The surface to be covered is a largely helical face of a DinB-like domain-containing protein from Pseudofrankia, where exposed hydrophobic side chains lie among charged ones. The binder is a nanobody.

Target sequence: MFPDQAAQPTPSGETQARLMAELNSVRADFHELVATIREKDWERRPPGSEWTVRQIMYHLAMGQELFASGLGGARRSLSFTPPVTVGNRINNVMTVWGARRADGASIRRKFDRGHHRLASILSTVQAEEWGNRGVQNFRGRETVESTYGVVRAHFEEHAADVRVVLAEH

Starting nanobody: QVQLQESGGGLVQAGGSLRLSCAASGSINGNYVMGWYRQAPGKEREFVAAIPNDGDTDYADSVKGRFTISRDNAKNTVYLQMNSLKPEDTAVYYCAVFDVDNPAEQYWGQGTQVTVSS

Structure prediction before any mutation:
Amino acid sequence: MFPDQAAQPTPSGETQARLMAELNSVRADFHELVATIREKDWERRPPGSEWTVRQIMYHLAMGQELFASGLGGARRSLSFTPPVTVGNRINNVMTVWGARRADGASIRRKFDRGHHRLASILSTVQAEEWGNRGVQNFRGRETVESTYGVVRAHFEEHAADVRVVLAEH
Amino acid sequence: QVQLQESGGGLVQAGGSLRLSCAASGSINGNYVMGWYRQAPGKEREFVAAIPNDGDTDYADSVKGRFTISRDNAKNTVYLQMNSLKPEDTAVYYCAVFDVDNPAEQYWGQGTQVTVSS
């Protein structure tokens, strides 16, 4: 029981393929979500959110780029602190400022830049790199492997708020 | 390439005030946020304040009401006015610039020491 719930072994080719499929699924879900957002919904604020739908979708796209940047450093075992360690406050300011001129097309392109970097890293990661703990993100310090799980979690956390707005007909 | 230089640090008694400046040189393109961070000995660098080119500022809860971030775009300079200083504000204060369109690109100054004596 406990070994099966504690840490996973070093990833095999099956794990790499599973993570790639999950990464592609998140991308598909992101693009589907953008496609369902009506023009009237972009400036609405989900209940309990300080962000508009536009800002949430921009933030998801920005997150992909930040995950990819952190993984690039960790793969090379570089000893530096990525900006994500400085917390949610800078991410909020960047989100509010960055989203002001964003639209669905630019948000899709931004997401895809980060996605393609994440996919490239995953397809080329070496066995000895999977456990490197240099990846700093909003959940703290992650391994190369566990960061790909954070990608799905990050998407779902924010997508839930957007879906509440879209359900209001 | 952007180079950042902080100034205005020093030794001050609790309850006093200091104003930090951060001058940016080099080319700063378009879409960026400037901020202040601090690091006390043995601790991780922490967020203090941030200001975009145009828009709302943000502050760490521990400094709200005491610190004010502002900028002079003509001089490419950001300021941190620090009032009602406490010994726990003692740290090296760093200026940073974040490119909103390429969030992996960030620039940091060398830091300026602020020491608040009791």
């Amino acid at each position: 029981m406990f070994p099966d719930q504690a840490a996973q072994p070093t990833p095999s080719g099956e794990t790499q393929a599973r993570l790639m499929a999950e990464l592609n699924s998140v991308r598909a879900d992101f693009h589907e979500l953008v496609a369902t957002i009506r023009e009237k919904d972009w400036e609405r604020r989900p209940p309990g959110s300080e962000w508009t739908v536009r800002q949430i979708m921009y933030h998801l796209a920005m997150g992909q780029e930040l995950f990819a940047s952190g993984l690039g450093g960790a793969r090379r075992s570089l000893s530096f602190t990525p900006p994500v360690t400085v917390g949610n406050r800078i991410n909020n300011v960047m989100t509010v400022w960055g989203a002001r001129r964003a639209d669905g097309a630019s948000i899709r392109r931004k997401f895809d830049r980060g996605h393609h970097r994440l996919a490239s890293i995953l397809s080329t990661v070496q066995a000895e790199e999977w456990g490197n703990r240099g990846v700093q993100n909003f959940r703290g310090r992650e391994t190369v492997e566990s960061t790909y799980g954070v990608v799905r979690a990050h998407f779902e956390e924010h997508a839930a708020d957007v879906r509440v707005v879209l359900a209001e007909h | 390439q952007v180079q950042l230089q902080e100034s205005g640090g020093g030794l001050v008694q609790a309850g006093g005030s200091l104003r930090l400046s951060c001058a940016a040189s080099g080319s700063i393109n378009g879409n960026y946020v400037m901020g202040w961070y601090r690091q006390a000995p043995g601790k991780e660098r922490e967020f203090v304040a941030a200001i975009p080119n145009d828009g709302d500022t943000d502050y760490a809860d521990s400094v709200k009401g005491r610190f004010t971030i502002s900028r002079d775009n003509a001089k490419n300079t950001v300021y941190l006015q620090m009032n009602s200083l406490k010994p726990e504000d003692t740290a090296v204060y760093y200026c940073a610039v974040f490119d909103v369109d390429n969030p992996a690109e960030q620039y940091w100054g060398q830091g300026t020491q602020v020491t608040v004596s009791s």

Nothing here is measured in a lab: every structure and outcome is a computed prediction. Numbering runs sequentially along each chain and follows no antibody scheme.

At the start, the nanobody's CDR loops and framework gather around the target helix bearing V86, R89, I90, V93, M94 and W97, while CDR3 also reaches target E65 and L66. Each candidate makes one or more swaps in the template, the best design so far, and is compared with it.

Candidate 1 makes two CDR2 swaps, N53I and D58E, and the modelled interface is essentially unchanged. Isoleucine rests against target W97 as asparagine does. Glutamate, one methylene longer than aspartate, keeps the salt bridge to target R89 and the contact with V93. Neither swap is kept.

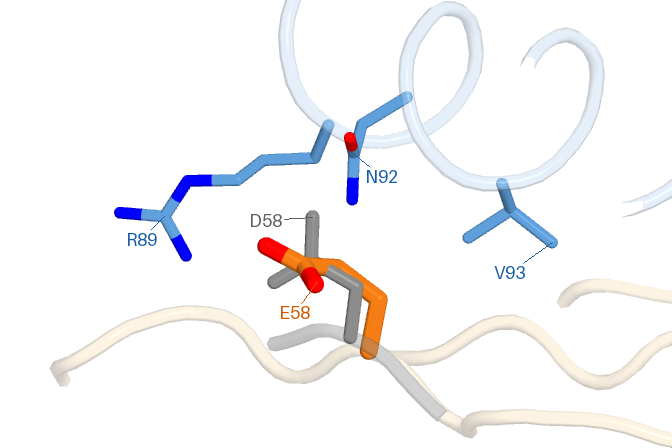
D58E beside target R89, N92 and V93, with the old side chain gray, the new one orange and target residues blue. These views use one predicted model apiece and draw its polar contacts as dashes; some don't hold up in repeat predictions, and the text doesn't count them.

Candidate 2 tries N53S, which leaves the modelled interface about level. The shorter serine only grazes target W97, and binder N31 loses its hydrogen bond to target R100, while binder F98 gains contact with target V86. Close packing at position 53 seems dispensable in this template, which stays as it is.

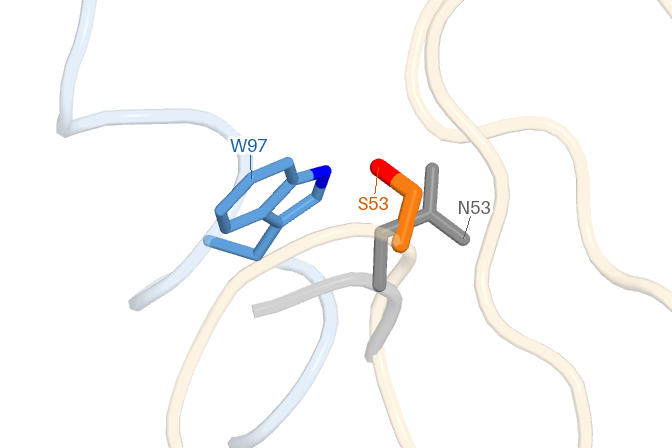
N53S next to target W97.

With P103Y in CDR3, candidate 3 shows no real change in the modelled interface. Proline lies against target E65 and L66; tyrosine keeps L66, reaches M62 and M94, and hydrogen-bonds to N91. New contacts do not always bring a gain, and proline stays.

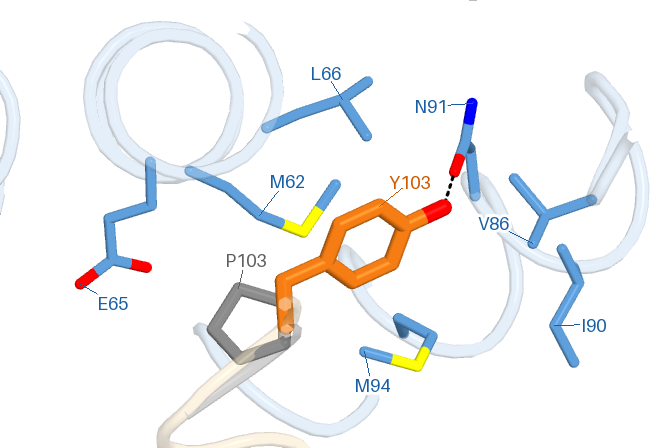
P103Y among target residues including M62, E65, L66, N91 and M94.

Candidate 4 pairs D54Y in CDR2 with Q106M in CDR3, and the modelled interface deteriorates sharply. In the template, D54 leans on target W97 and Q106 has no consistent partner. The altered nanobody cannot be placed reliably, so there are no new contacts to read. A bulky ring may fit poorly beside W97, but either swap could be responsible, and both are dropped.

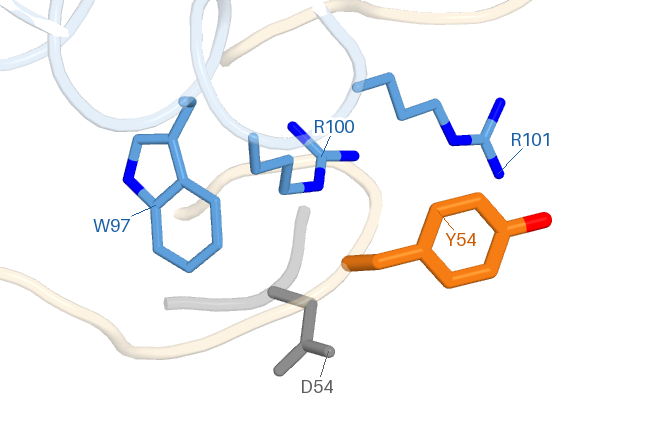
D54Y near target W97, R100 and R101.

Candidate 5 carries A50I in CDR2. The modelled interface deteriorates greatly. Alanine's methyl group sits against target V93, whereas isoleucine yields no dependable arrangement of the complex. The likely lesson is steric: even a hydrophobic site may lack room for a larger, branched side chain. The template keeps alanine.

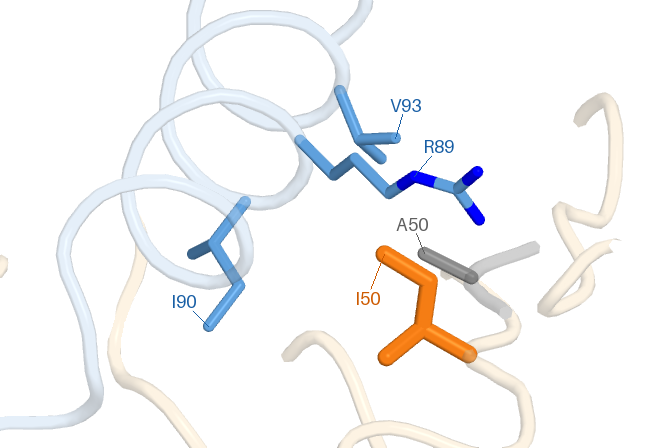
A50I facing target R89, I90 and V93.

Candidate 6 combines N53K and D54N in CDR2 with D99H in CDR3, and a large deterioration of the modelled interface follows. Before the swaps, binder N53 and D54 both touch target W97, and binder D99 skims target M94; afterwards the nanobody's position is uncertain. Removing two acids and adding a lysine may suit this arginine-bearing helix poorly, though no single swap can be blamed. All are discarded.

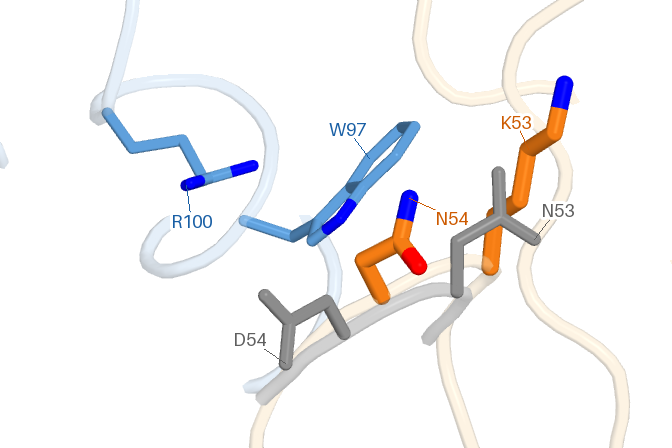
D54N and N53K beside target W97 and R100.

In candidate 7, F98S in CDR3 makes the modelled interface deteriorate. Phenylalanine covers target I90 and M94, and with serine the prediction settles on no trustworthy placement. A small polar side chain probably leaves that hydrophobic patch uncovered. F98 stays.

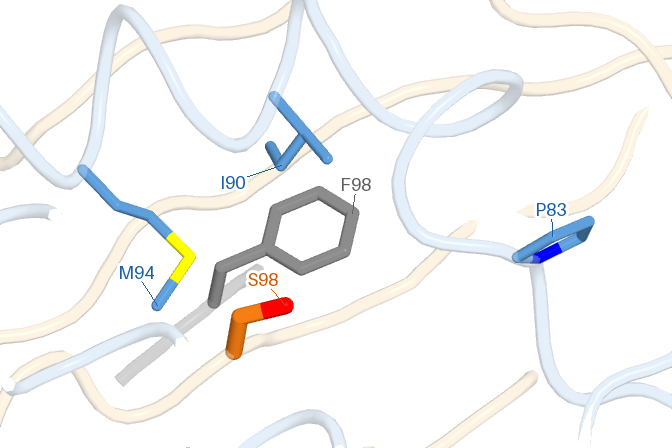
F98S with target P83, I90 and M94.

Candidate 8 makes the CDR2 swap D58N, and the modelled interface holds steady. Asparagine still touches target V93 but gives up the salt bridge to R89. Among other shifts, binder D101 gains a backbone hydrogen bond to target R113. The bridge appears expendable, perhaps because binder D61 also pairs with R89. The swap is not adopted.

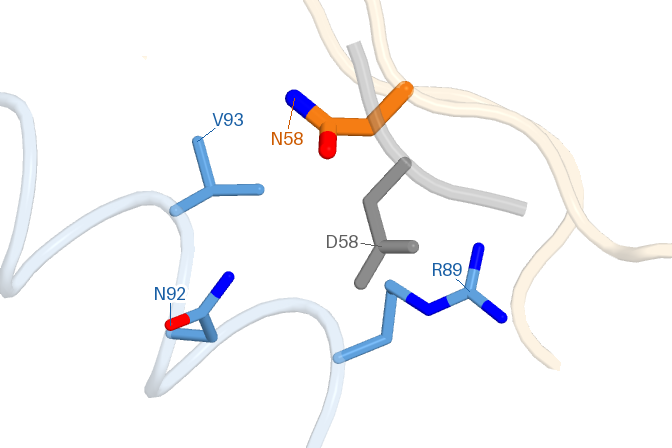
D58N alongside target R89, N92 and V93.

Candidate 9 introduces Y59N in CDR2, and the modelled interface improves. Both residues hydrogen-bond to target R89 through the backbone, while binder N31 loses its packing against target W97 and its hydrogen bond to R100. These contacts do not explain the gain. This candidate becomes the template.

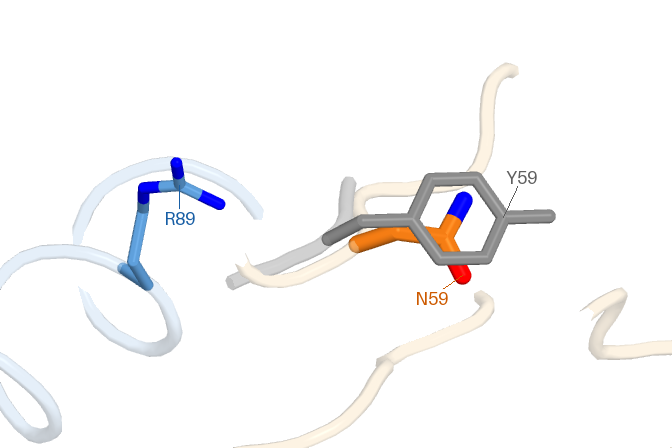
Y59N next to target R89.

Candidate 10 brings N53P in CDR2 together with P103V and Q106D in CDR3. The modelled interface improves. Proline at 53 maintains the contact with target W97. Valine at 103 keeps target E65 and L66 and adds M62 and M94, plausible partners for a compact hydrophobic group. Position 106, which formerly brushed only target F80, now also lightly meets P82, P83 and V84. The credit cannot be divided, and all three swaps enter the template.

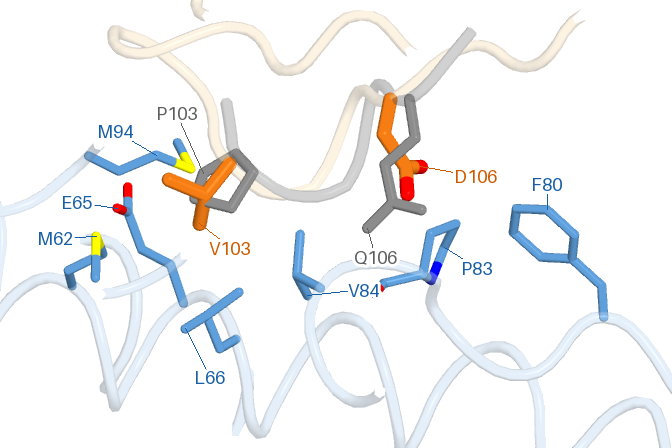
P103V and Q106D with target residues including M62, L66, F80, V84 and M94.

Candidate 11 applies D58E alone, with little effect on the modelled interface. Glutamate preserves the salt bridge to target R89, adds packing against R89 and V93, and hydrogen-bonds to N92. Aspartate, glutamate and asparagine have all behaved much alike here, which suggests a tolerant position. D58 remains.

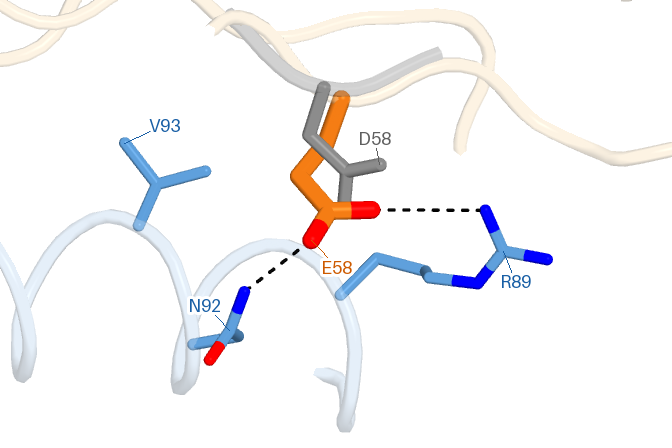
D58E facing target R89, N92 and V93.

Under candidate 12's swaps, N31D in CDR1 and V100F in CDR3, the modelled interface deteriorates severely. Position 31 trades its hydrogen bond to target W97 for simple packing. Where valine touches W97, phenylalanine spreads over target M94, W97 and G98 and makes a backbone hydrogen bond to K110, while binder A50 parts from target V93. The ring may displace the nanobody, or the lost hydrogen bond may matter. Neither swap is retained.

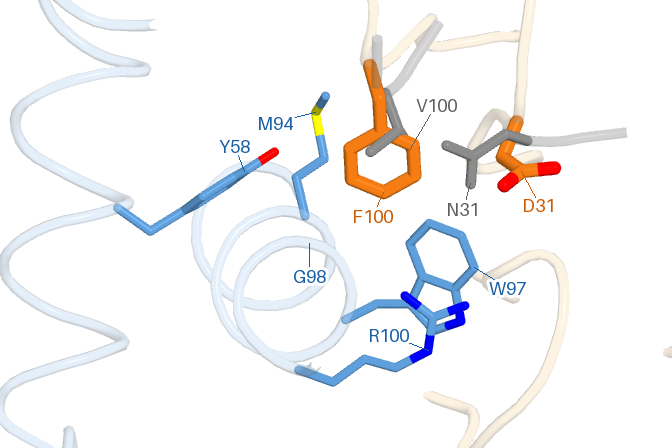
V100F and N31D among target Y58, M94, W97, G98 and R100.

Candidate 13 joins P53S in CDR2 to D99Y and A104M in CDR3, and the modelled interface deteriorates steeply. Serine keeps only a trace of proline's contact with target W97, and tyrosine, like aspartate, hardly reaches target M94. Methionine settles against target R117, which alanine only skims. Binder N31 also loses its hydrogen bond to target W97, a possible cause shared with the previous candidate, though not an isolated one. The template stands.

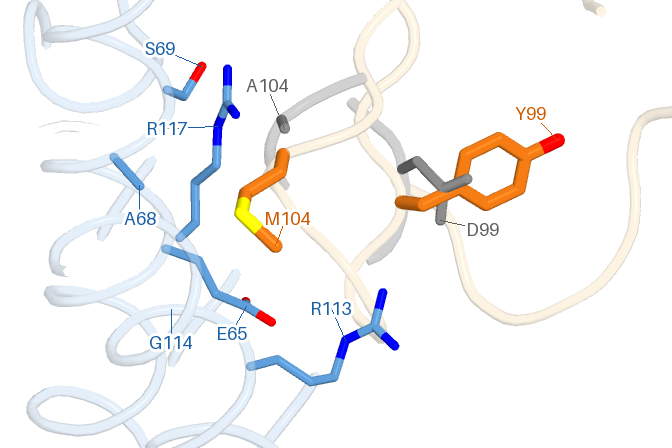
A104M and D99Y near target residues including E65, S69, R113 and R117.

Candidate 15 changes CDR3 by N102D and E105N, while candidate 14, taken first, changes it by F98L. With F98L, the modelled interface deteriorates drastically. The template's phenylalanine spans target V84, I90 and M94, and the leucine version has no reliable placement. Since serine also fares poorly, the site probably needs the ring's size or flat shape as well as its hydrophobicity. Phenylalanine is retained.

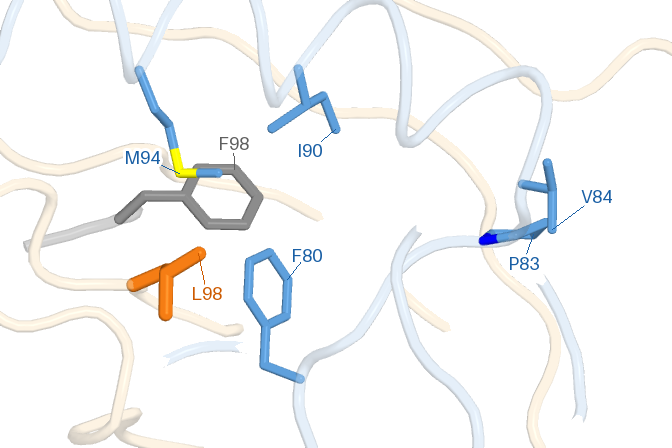
F98L with target F80, P83, V84, I90 and M94.

With N102D and E105N in candidate 15, the modelled interface improves. N102 has no stable partner, but aspartate lies against target R113 and forms a salt bridge with R117, despite the like charge of target E65 nearby. Position 105 makes no lasting contact either way. Binder V100 and D101 gain backbone hydrogen bonds to target Y58 and K110, respectively. Charge pairing is a plausible explanation, although neither swap is tested alone. Both are carried forward.

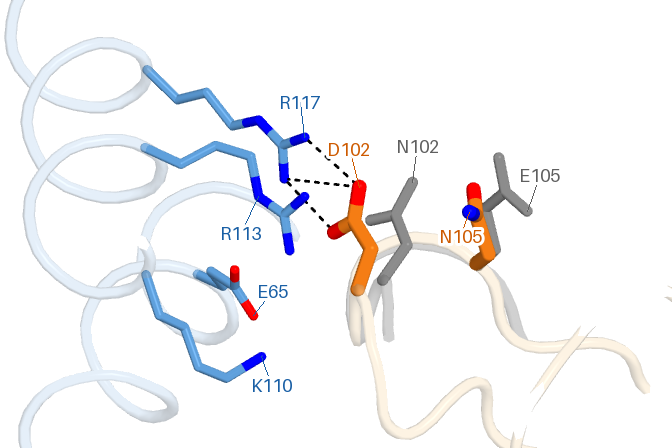
N102D and E105N with target E65, K110, R113 and R117.

The best design is candidate 15, carrying N53P, Y59N, N102D, P103V, E105N and Q106D. Its modelled interface is greatly improved over the start and is predicted with confidence.

Final nanobody: QVQLQESGGGLVQAGGSLRLSCAASGSINGNYVMGWYRQAPGKEREFVAAIPPDGDTDNADSVKGRFTISRDNAKNTVYLQMNSLKPEDTAVYYCAVFDVDDVANDYWGQGTQVTVSS

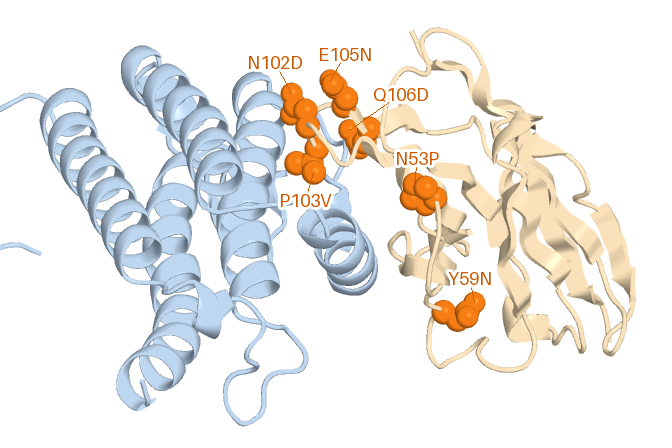
The whole final complex, with the target pale blue, the binder pale orange and side chains that differ from the start as orange spheres.

The predictions favor a binder that fits closely around the target's hydrophobic helix. Binder F98 supplies an aromatic ring for target I90 and M94, while compact side chains at binder V33, A50, P52 and V100 cover target V93, M94 and W97. Binder N31 offers W97 a hydrogen bond. Binder D58 and D61 meet target R89, although the charge at 58 appears optional.

Around this core, the predictions favor binder N59, for reasons the contacts leave open. As parts of combined swaps, they also favor a small hydrophobic residue at binder 103 against target M62 and L66, and an acid at binder 102 facing target R113 and R117. They argue against enlarging A50 to isoleucine or removing the ring at 98. More tentatively, since these swaps come only in groups, they discourage aromatic bulk at binder 54 or 100 and the replacement of binder N31 or D99.